# Designing a nanobody against a Megasphaera toxin-antitoxin protein

The surface that the binder covers is made of two helical stretches and the start of a loop, with nonpolar side chains lying among charged ones. It belongs to a protein from a Megasphaera toxin-antitoxin system, and the sequence shown may be a single domain. The binder is a nanobody (VHH), whose variable loops are CDR1, CDR2 and CDR3.

Target sequence: MVALNKLKGKFVEQGKTYADAAKALGCSRSSIAHKMNGRVAITCDDAILFSELLSLTPAEKIDIFGL

Starting nanobody: QVQLQESGGGLVQAGGSLTLSCAVSGLKLGLLVVGWFRQAPGKEREFVAAIRAAIDKTYYTDSVKGRFTISRDNAKNTVFLQMNSLKPEDTAVYYCAARRVLLPGDVSDPSAYDYWGQGTQVTVSS

Folding the sequences together gives this model.
């Protein structure tokens, strides 16, 4: 289960936007919004892409995505 | 599986410009580090440039800084190498290569890359 509130917090902390995420994932901003509000699943590939974008530490990856 | 297809090579006069393209299939570009390497006849394959595509972080060998620009379009799953102010010394076969961002490795080390294109010839005449 993805800790969506913690993930949203990392966007604020790292100064990244959903537009930045859309570029990184190669998808629309609305697709990002759906993932961030739990309407669409965050896949393993998505978790890798978010981790790269937000410069997540190994501990943060575990905390947010469960690895 | 992950496949890389280079294009844009050719013959150009010194001082000219070329743009190389590397179309990636089988994996989203943002999951990859994509690099360009080149090999002149009788020489070892050498690093030219690389990009961490998700974050647009770029790396260049010293001899191409200011002349070459690596870029990406993640929606098209394609990496570009804009080569300006070309010199005869830039003559080589240019290879696109990729590795997963999760794997450790120096972006300049060809042994760190798991996927390779077939190469495209760039010839710079004096």
């Amino acid at each position: 289960m993805v800790a969506l509130n913690k993930l949203k917090g990392k966007f604020v902390e790292q100064g990244k936007t959903y537009a930045d995420a859309a570029k990184a994932l190669g998808c629309s901003r609305s697709s990002i919004a759906h993932k961030m509000n739990g309407r669409v699943a965050i896949t393993c590939d998505d978790a890798i892409l978010f981790s790269e974008l937000l410069s997540l530490t190994p501990a943060e990856k575990i905390d947010i995505f469960g690895l | 599986q992950v496949q890389l297809q280079e294009s844009g090579g050719g013959l150009v006069q010194a001082g000219g410009s070329l743009t190389l393209s590397c179309a990636v299939s089988g994996l989203k570009l943002g999951l990859l580090v994509v690099g360009w390497f080149r090999q002149a006849p009788g020489k070892e394959r050498e690093f030219v440039a690389a990009i961490r595509a998700a974050i647009d972080k770029t790396y260049y060998t010293d001899s191409v800084k200011g002349r070459f620009t690596i870029s990406r379009d993640n929606a098209k799953n394609t990496v570009f190498l804009q080569m300006n102010s070309l010199k005869p010394e830039d003559t080589a076969v240019y290879y696109c290569a990729a590795r997963r961002v999760l794997l450790p490795g120096d972006v300049s080390d060809p042994s760190a890359y798991d996927y390779w294109g077939q190469g495209t010839q760039v010839t710079v005449s004096s």

Residues are numbered sequentially along each chain, not by an antibody scheme. Every structure and binding outcome here comes from computation, not from experiment. Each step makes edits to the binder and compares the variant with the best design so far.

## Step 1

What does Ala54→Tyr/Leu102→Ile do to the starting design?

Result: The variant ranks worse. CDR2 gains a large aromatic side chain, and the branch point of a CDR3 side chain moves closer to the backbone. Neither the starting design nor the variant is placed reliably on the target, so contacts cannot explain the difference.

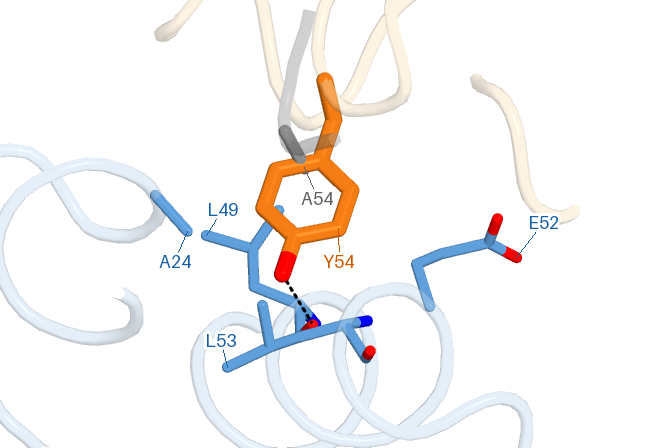
Ala54→Tyr with target Ala24, Leu49, Glu52 and Leu53, showing the old side chain in gray, the new one in orange and target residues in blue. Only one of the repeated predictions is pictured each time, with dashes for its possible hydrogen bonds; a bond that most other predictions lack is treated as absent in the text.

## Step 2

How does Leu31→Tyr/Val101→Ile fare?

Result: These edits are predicted to be damaging. Both add bulk, a phenol ring in CDR1 and one carbon in CDR3, but the binder's position stays uncertain.

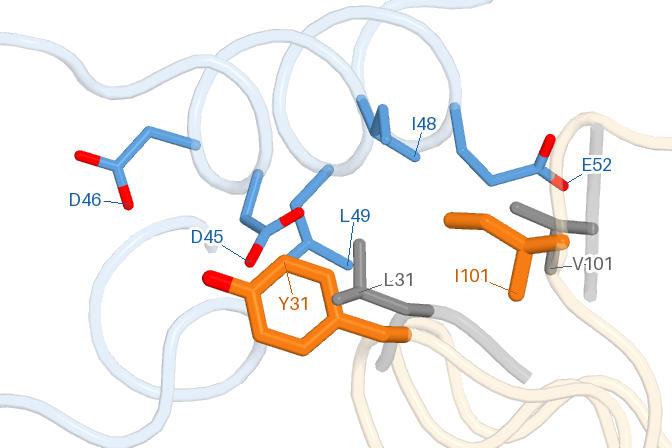
Leu31→Tyr/Val101→Ile with target Asp45, Asp46, Ile48, Leu49 and Glu52.

## Step 3

What about a smaller residue in CDR1, with Leu31→Val/Val101→Ile?

Result: This also ranks worse, with no dependable contacts to inspect. Because it shares Ile101 with step 2, the effect of size at position 31 cannot be separated out.

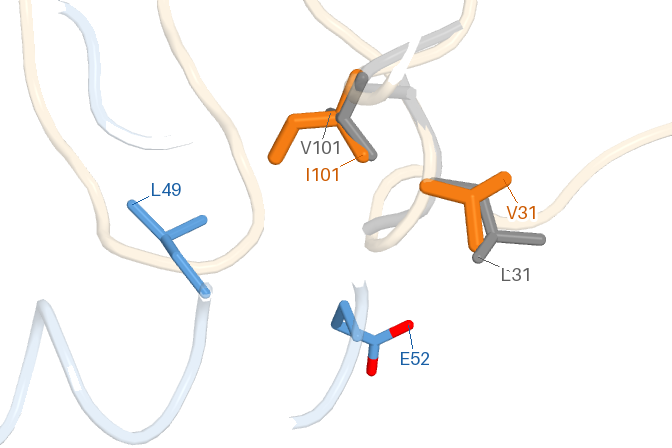
Leu31→Val/Val101→Ile with target Leu49 and Glu52, the old binder overlaid on the new pose.

## Step 4

What follows from Leu31→Gly/Leu102→Ile?

Result: The pair is predicted to be damaging. Glycine removes a nonpolar side chain and may loosen CDR1, although no reliable complex is available to support that explanation.

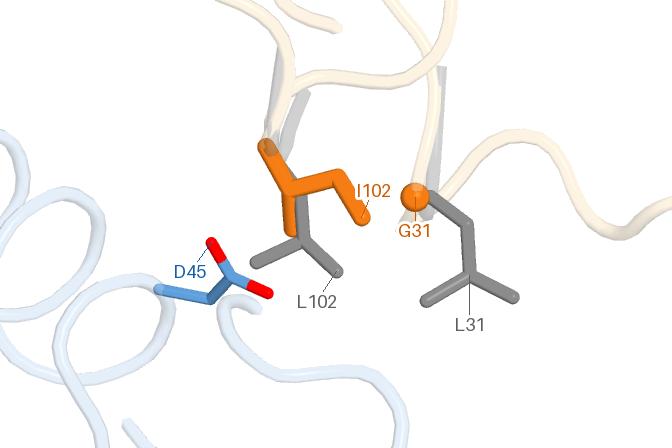
Leu31→Gly/Leu102→Ile with target Asp45, the old binder overlaid on the new pose.

## Step 5

How do two aromatic residues in CDR3, Val101→Tyr/Leu102→Tyr, compare?

Result: The design ranks worse than the start. Tyrosine offers both a broad ring and a hydrogen-bonding group, yet these two do not settle the binder on a site.

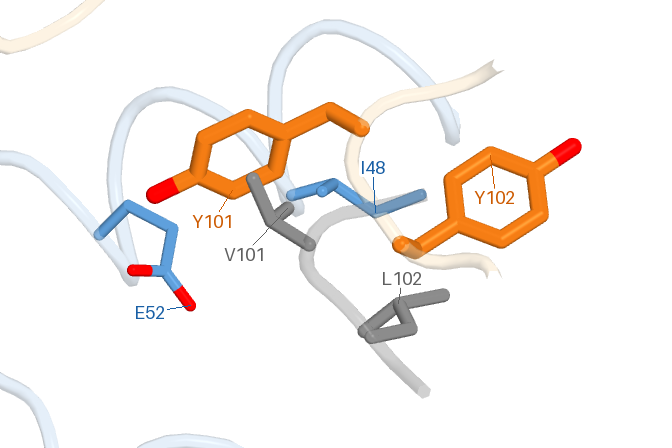
Val101→Tyr/Leu102→Tyr with target Ile48 and Glu52.

## Step 6

What is the effect of Val101→Pro/Val107→Pro?

Result: The two prolines are predicted to be damaging. They restrict the shapes CDR3 can take and might exclude a useful one, but the placement is too uncertain to tell.

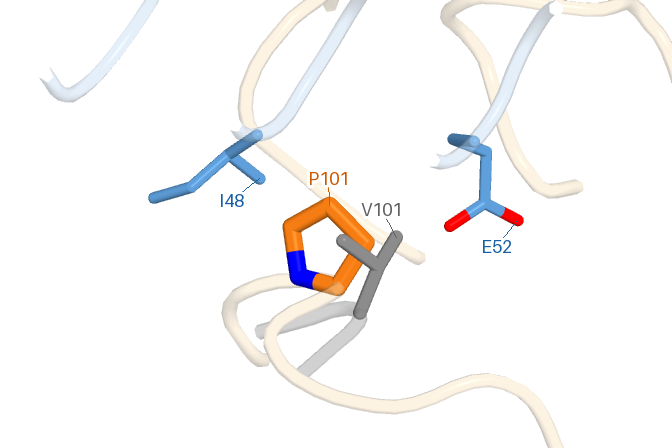
Val101→Pro with target Ile48 and Glu52.

## Step 7

Where does Leu31→Pro/Ala54→Leu rank?

Result: It ranks worse. The edits constrain the CDR1 backbone and add nonpolar bulk to CDR2 without producing a well-defined interface.

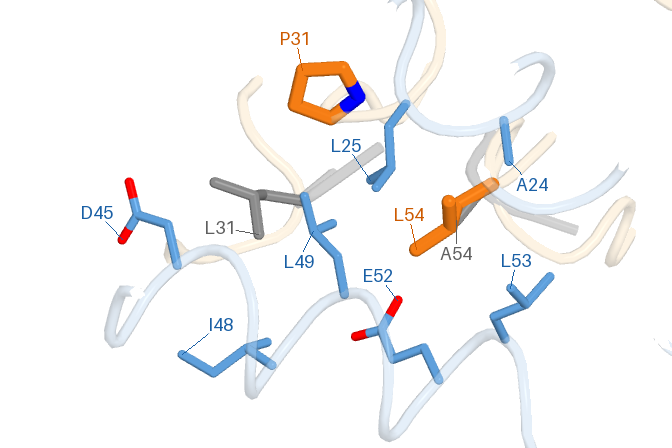
Leu31→Pro/Ala54→Leu with target residues including Ala24, Leu25, Asp45 and Leu49.

## Step 8

What happens with Leu31→Phe/Val101→Pro?

Result: The combination is predicted to be damaging. An aromatic ring enters CDR1 as a proline enters CDR3, and with no trustworthy contacts, neither can be singled out.

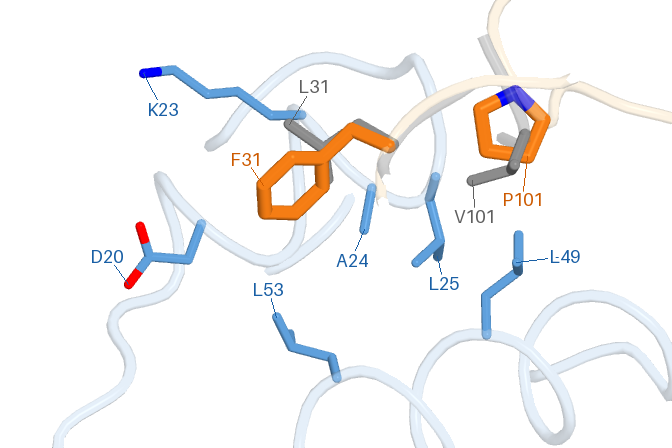
Leu31→Phe/Val101→Pro with target residues including Lys23, Ala24, Leu25 and Leu49, the old binder overlaid on the new pose.

## Step 9

How does the design respond to Arg52→His/Ala54→Val, both in CDR2?

Result: It ranks worse. A long, positive side chain gives way to a shorter, mostly neutral ring, and position 54 grows a little. Where this variant sits is unresolved.

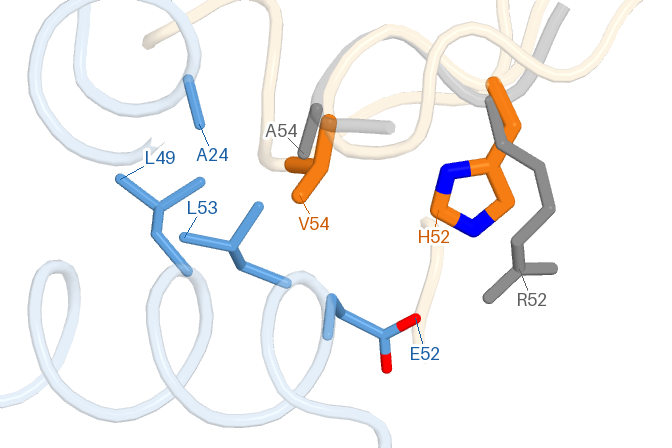
Arg52→His/Ala54→Val with target Ala24, Leu49, Glu52 and Leu53.

## Step 10

What do two histidines, Arg52→His/Leu102→His, do?

Result: Together they are predicted to be damaging. CDR2 again loses a charge, while CDR3 becomes more polar. The model offers no credible contacts to account for the drop.

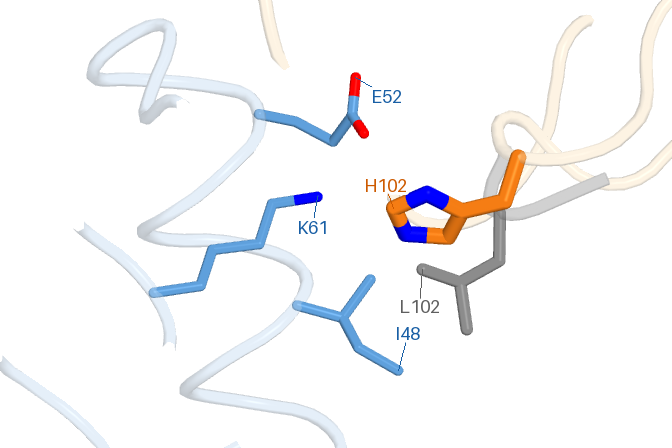
Leu102→His with target Ile48, Glu52 and Lys61.

## Step 11

What about branched nonpolar residues at those positions, Arg52→Ile/Leu102→Val?

Result: This variant ranks worse, and the starting design remains the best design so far. Steps 9 to 11 all remove binder Arg52, which hints that it is useful, but each includes a second edit and none gives a reliable placement.

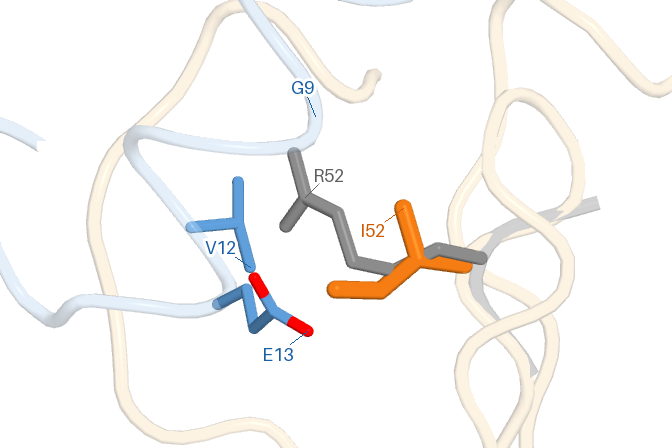
Arg52→Ile with target Gly9, Val12 and Glu13, the old binder overlaid on the new pose.

## Step 12

How does Gly30→Arg/Leu102→Phe fare?

Result: The design ranks better, and both edits are carried forward. The binder now has a placement clear enough to read. In CDR1, Arg30 lies against target Leu25 and Gly26, where a helix gives way to a loop. In CDR3, Phe102 rests on target Ile48.

Glycine has no side chain, whereas arginine has a long hydrocarbon stem that can cover a leucine while its charged tip stays near water. Phenylalanine is likewise a suitable nonpolar partner for isoleucine. Either contact could help to anchor the binder, and this step does not separate them.

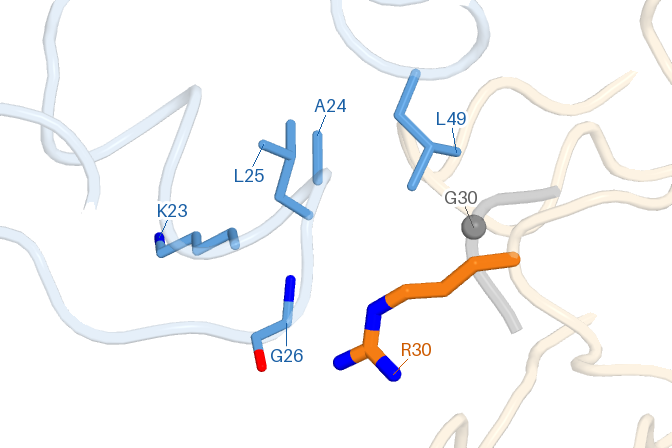
Gly30→Arg with target Lys23, Ala24, Leu25, Gly26 and Leu49.

## Step 13

What does Leu31→Phe/Phe102→Asp do to this new design?

Result: The variant ranks far better and becomes the best design so far. Binder Leu31 touches target Asp45, Ile48 and Leu49, along one face of a helix, and its replacement Phe31 sits against Asp45 and Leu49 only. Binder Asp102 just grazes target Ile48, giving up the packing of Phe102. Binder Arg30 loses its contact with target Gly26. In this design it lies against target Leu25 and Leu49 and hydrogen-bonds to the backbone of Lys23 and Ala24.

The contacts at the edited positions do not explain so large a gain. The flat ring may fit the helix face more closely, and aspartate may suit a position that is largely open to water. Neither edit can take sole credit. Phe31 also appears in the worse-ranking variant of step 8, so any benefit seems to depend on the rest of the sequence.

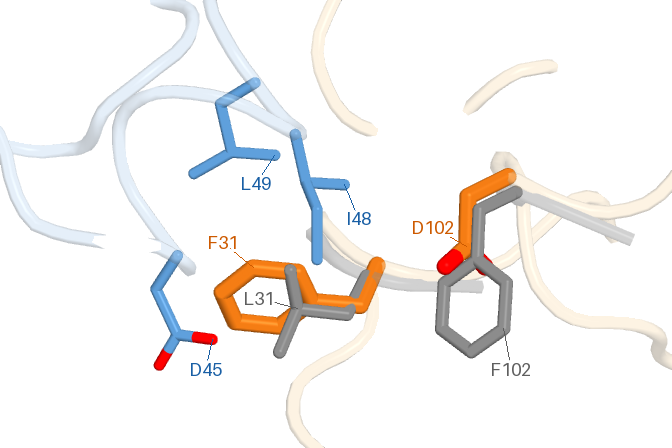
Leu31→Phe/Phe102→Asp with target Asp45, Ile48 and Leu49.

## Step 14

What is the effect of two aromatic residues in CDR2, Ala54→Tyr/Ile55→Trp?

Result: They are predicted to be severely damaging. In the best design so far, binder Ala54 meets target Ala24, and binder Ile55 nestles against target Glu52 and Leu53. With the edits, the binder no longer has a reliable position. An alanine-to-alanine contact implies a close approach, so the rings may be too large for the space, though either edit could be responsible.

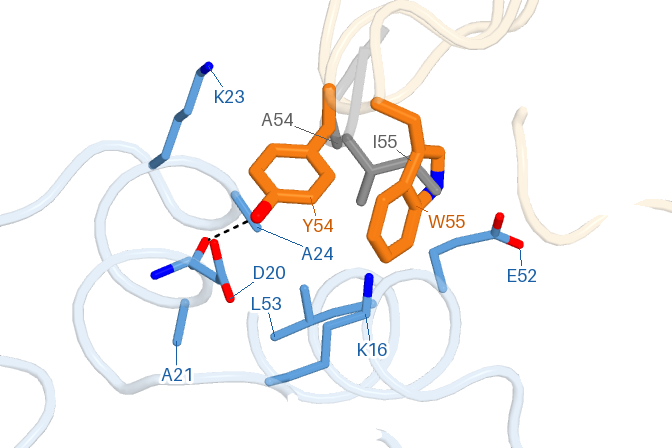
Ala54→Tyr/Ile55→Trp with target residues including Asp20, Ala24, Glu52 and Leu53.

## Step 15

Where does Arg30→Asp/Phe31→Tyr rank?

Result: It ranks far worse, and the defined interface disappears. Binder Arg30 can donate hydrogen bonds to the backbone of target Lys23 and Ala24, at a helix end where carbonyl oxygens tend to be exposed. Aspartate is short and negative, and cannot play that role. Tyr31 also adds a hydroxyl to the ring that meets target Asp45 and Leu49, which could be costly if it is buried without a partner. Both explanations are plausible.

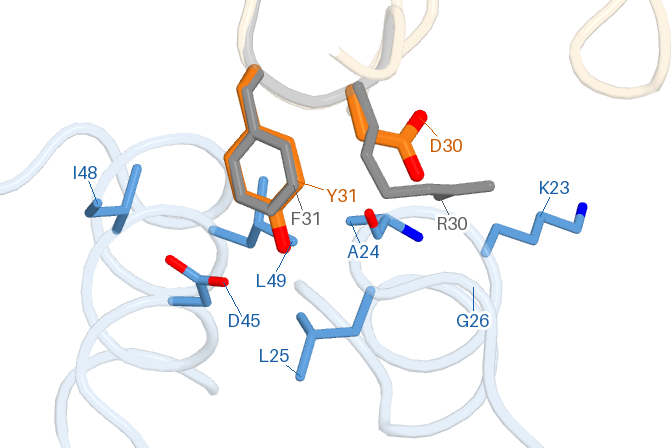
Arg30→Asp/Phe31→Tyr with target residues including Lys23, Ala24, Asp45 and Leu49, the variant overlaid on the earlier design's pose.

## Step 16

What follows from Arg30→Phe/Ala54→Asp?

Result: The pair is predicted to be highly damaging, and the binder's placement becomes uncertain. Phe30 could in principle cover target Leu25 and Leu49, but its ring cannot replace arginine's hydrogen bonds. Asp54 puts a charge where a methyl group meets target Ala24. The loss may therefore come from either loop.

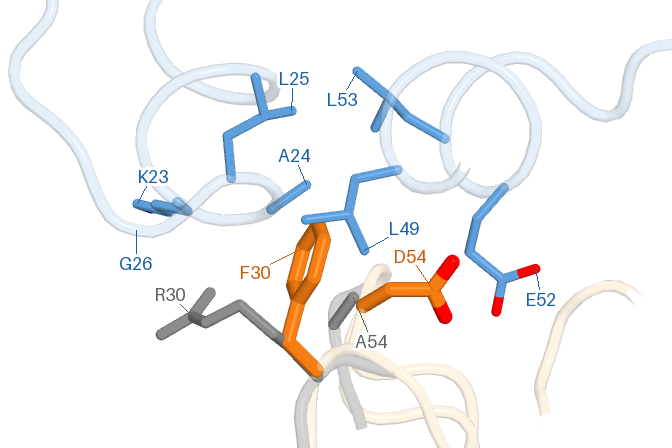
Arg30→Phe/Ala54→Asp with target residues including Lys23, Ala24, Leu25 and Glu52, the variant overlaid on the earlier design's pose.

## Step 17

How does the design respond to Arg52→Thr/Arg100→Asp?

Result: It ranks far worse, with no dependable complex. Binder Arg52 forms a salt bridge with target Glu52, which short, neutral threonine cannot reproduce. Binder Arg100 only brushes target Ile48, so the lost bridge is the more obvious explanation. However, reversing the charge at position 100 could also matter near a helix that carries target Asp45 and Glu52.

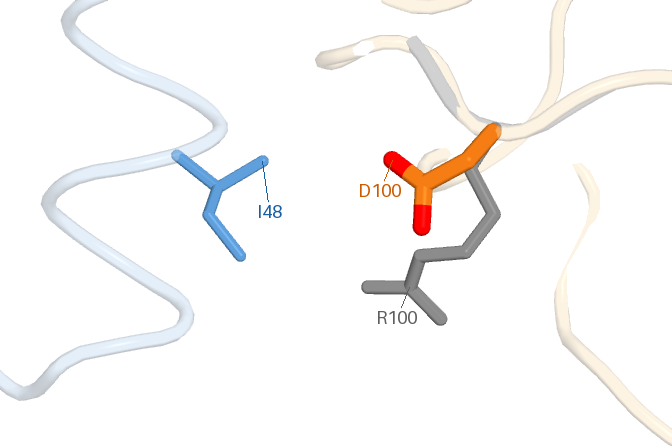
Arg100→Asp with target Ile48, the variant overlaid on the earlier design's pose.

## Step 18

What happens with Val101→Ser/Asp102→Glu in CDR3?

Result: These edits are predicted to be very damaging. Binder Val101 presses against target Glu52, while Asp102 hardly reaches target Ile48, and the variant cannot be placed with confidence. Serine gives up valine's nonpolar surface, and the longer glutamate might bring its charge closer to target Glu52. Either could unsettle this part of the interface.

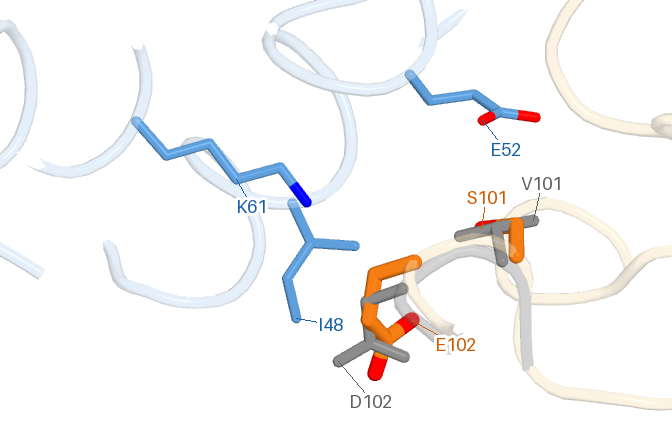
Val101→Ser/Asp102→Glu with target Ile48, Glu52 and Lys61, the variant overlaid on the earlier design's pose.

## Step 19

How does Arg30→Glu/Arg100→Phe compare?

Result: The variant ranks far worse and has no clear position on the target. Glutamate reaches further than aspartate but still cannot donate Arg30's hydrogen bonds to the target backbone. Phe100 removes another positive charge, at a position with only glancing contact to target Ile48. Every variant that replaces Arg30 ranks far worse, which suggests that it matters, although each carries a second edit.

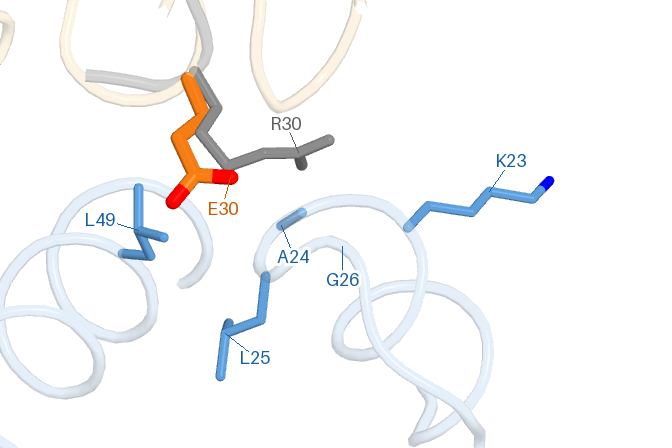
Arg30→Glu with target Lys23, Ala24, Leu25, Gly26 and Leu49, the variant overlaid on the earlier design's pose.

## The final design

The best design overall comes from step 13 and differs from the start by Gly30→Arg/Leu31→Phe/Leu102→Asp. It ranks far better than the starting nanobody, and its interface is predicted with moderate confidence.

Final nanobody: QVQLQESGGGLVQAGGSLTLSCAVSGLKLRFLVVGWFRQAPGKEREFVAAIRAAIDKTYYTDSVKGRFTISRDNAKNTVFLQMNSLKPEDTAVYYCAARRVDLPGDVSDPSAYDYWGQGTQVTVSS

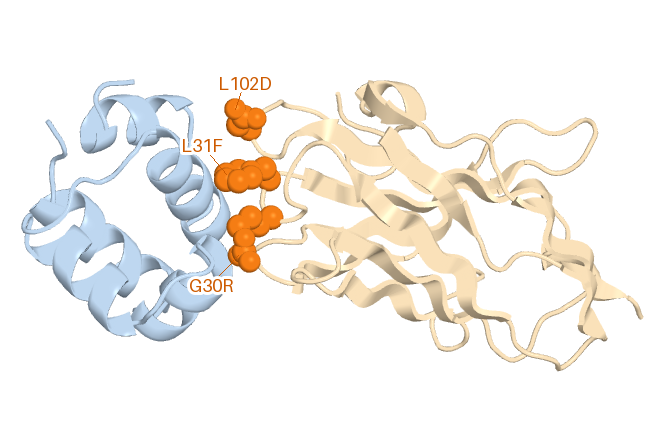
The whole final complex, with the target in pale blue, the binder in pale orange and the side chains that differ from the start as orange spheres.

## What this target wants from a binder

In CDR1, the predictions favor arginine at position 30, a long hydrogen-bond donor that reaches the backbone of target Lys23 and Ala24 while covering Leu25 and Leu49. Beside it they favor phenylalanine at 31, a nonpolar ring against target Asp45 and Leu49.

In CDR2, they favor a positive residue at 52 to pair with target Glu52, a small one at 54 opposite target Ala24, and an aliphatic one at 55 against target Glu52 and Leu53. In CDR3, compact, nonpolar Val101 also meets target Glu52, whereas position 102 makes little contact and accommodates aspartate.

The predictions disfavor variants with acidic or aromatic replacements for Arg30, large rings at 54 and 55, or no positive charge at 52. Tyr31, Asp54, Ser101 with Glu102, and replacements for Arg100 also appear only in worse-ranking designs. Because all edits come in pairs, these preferences at single positions remain inferences.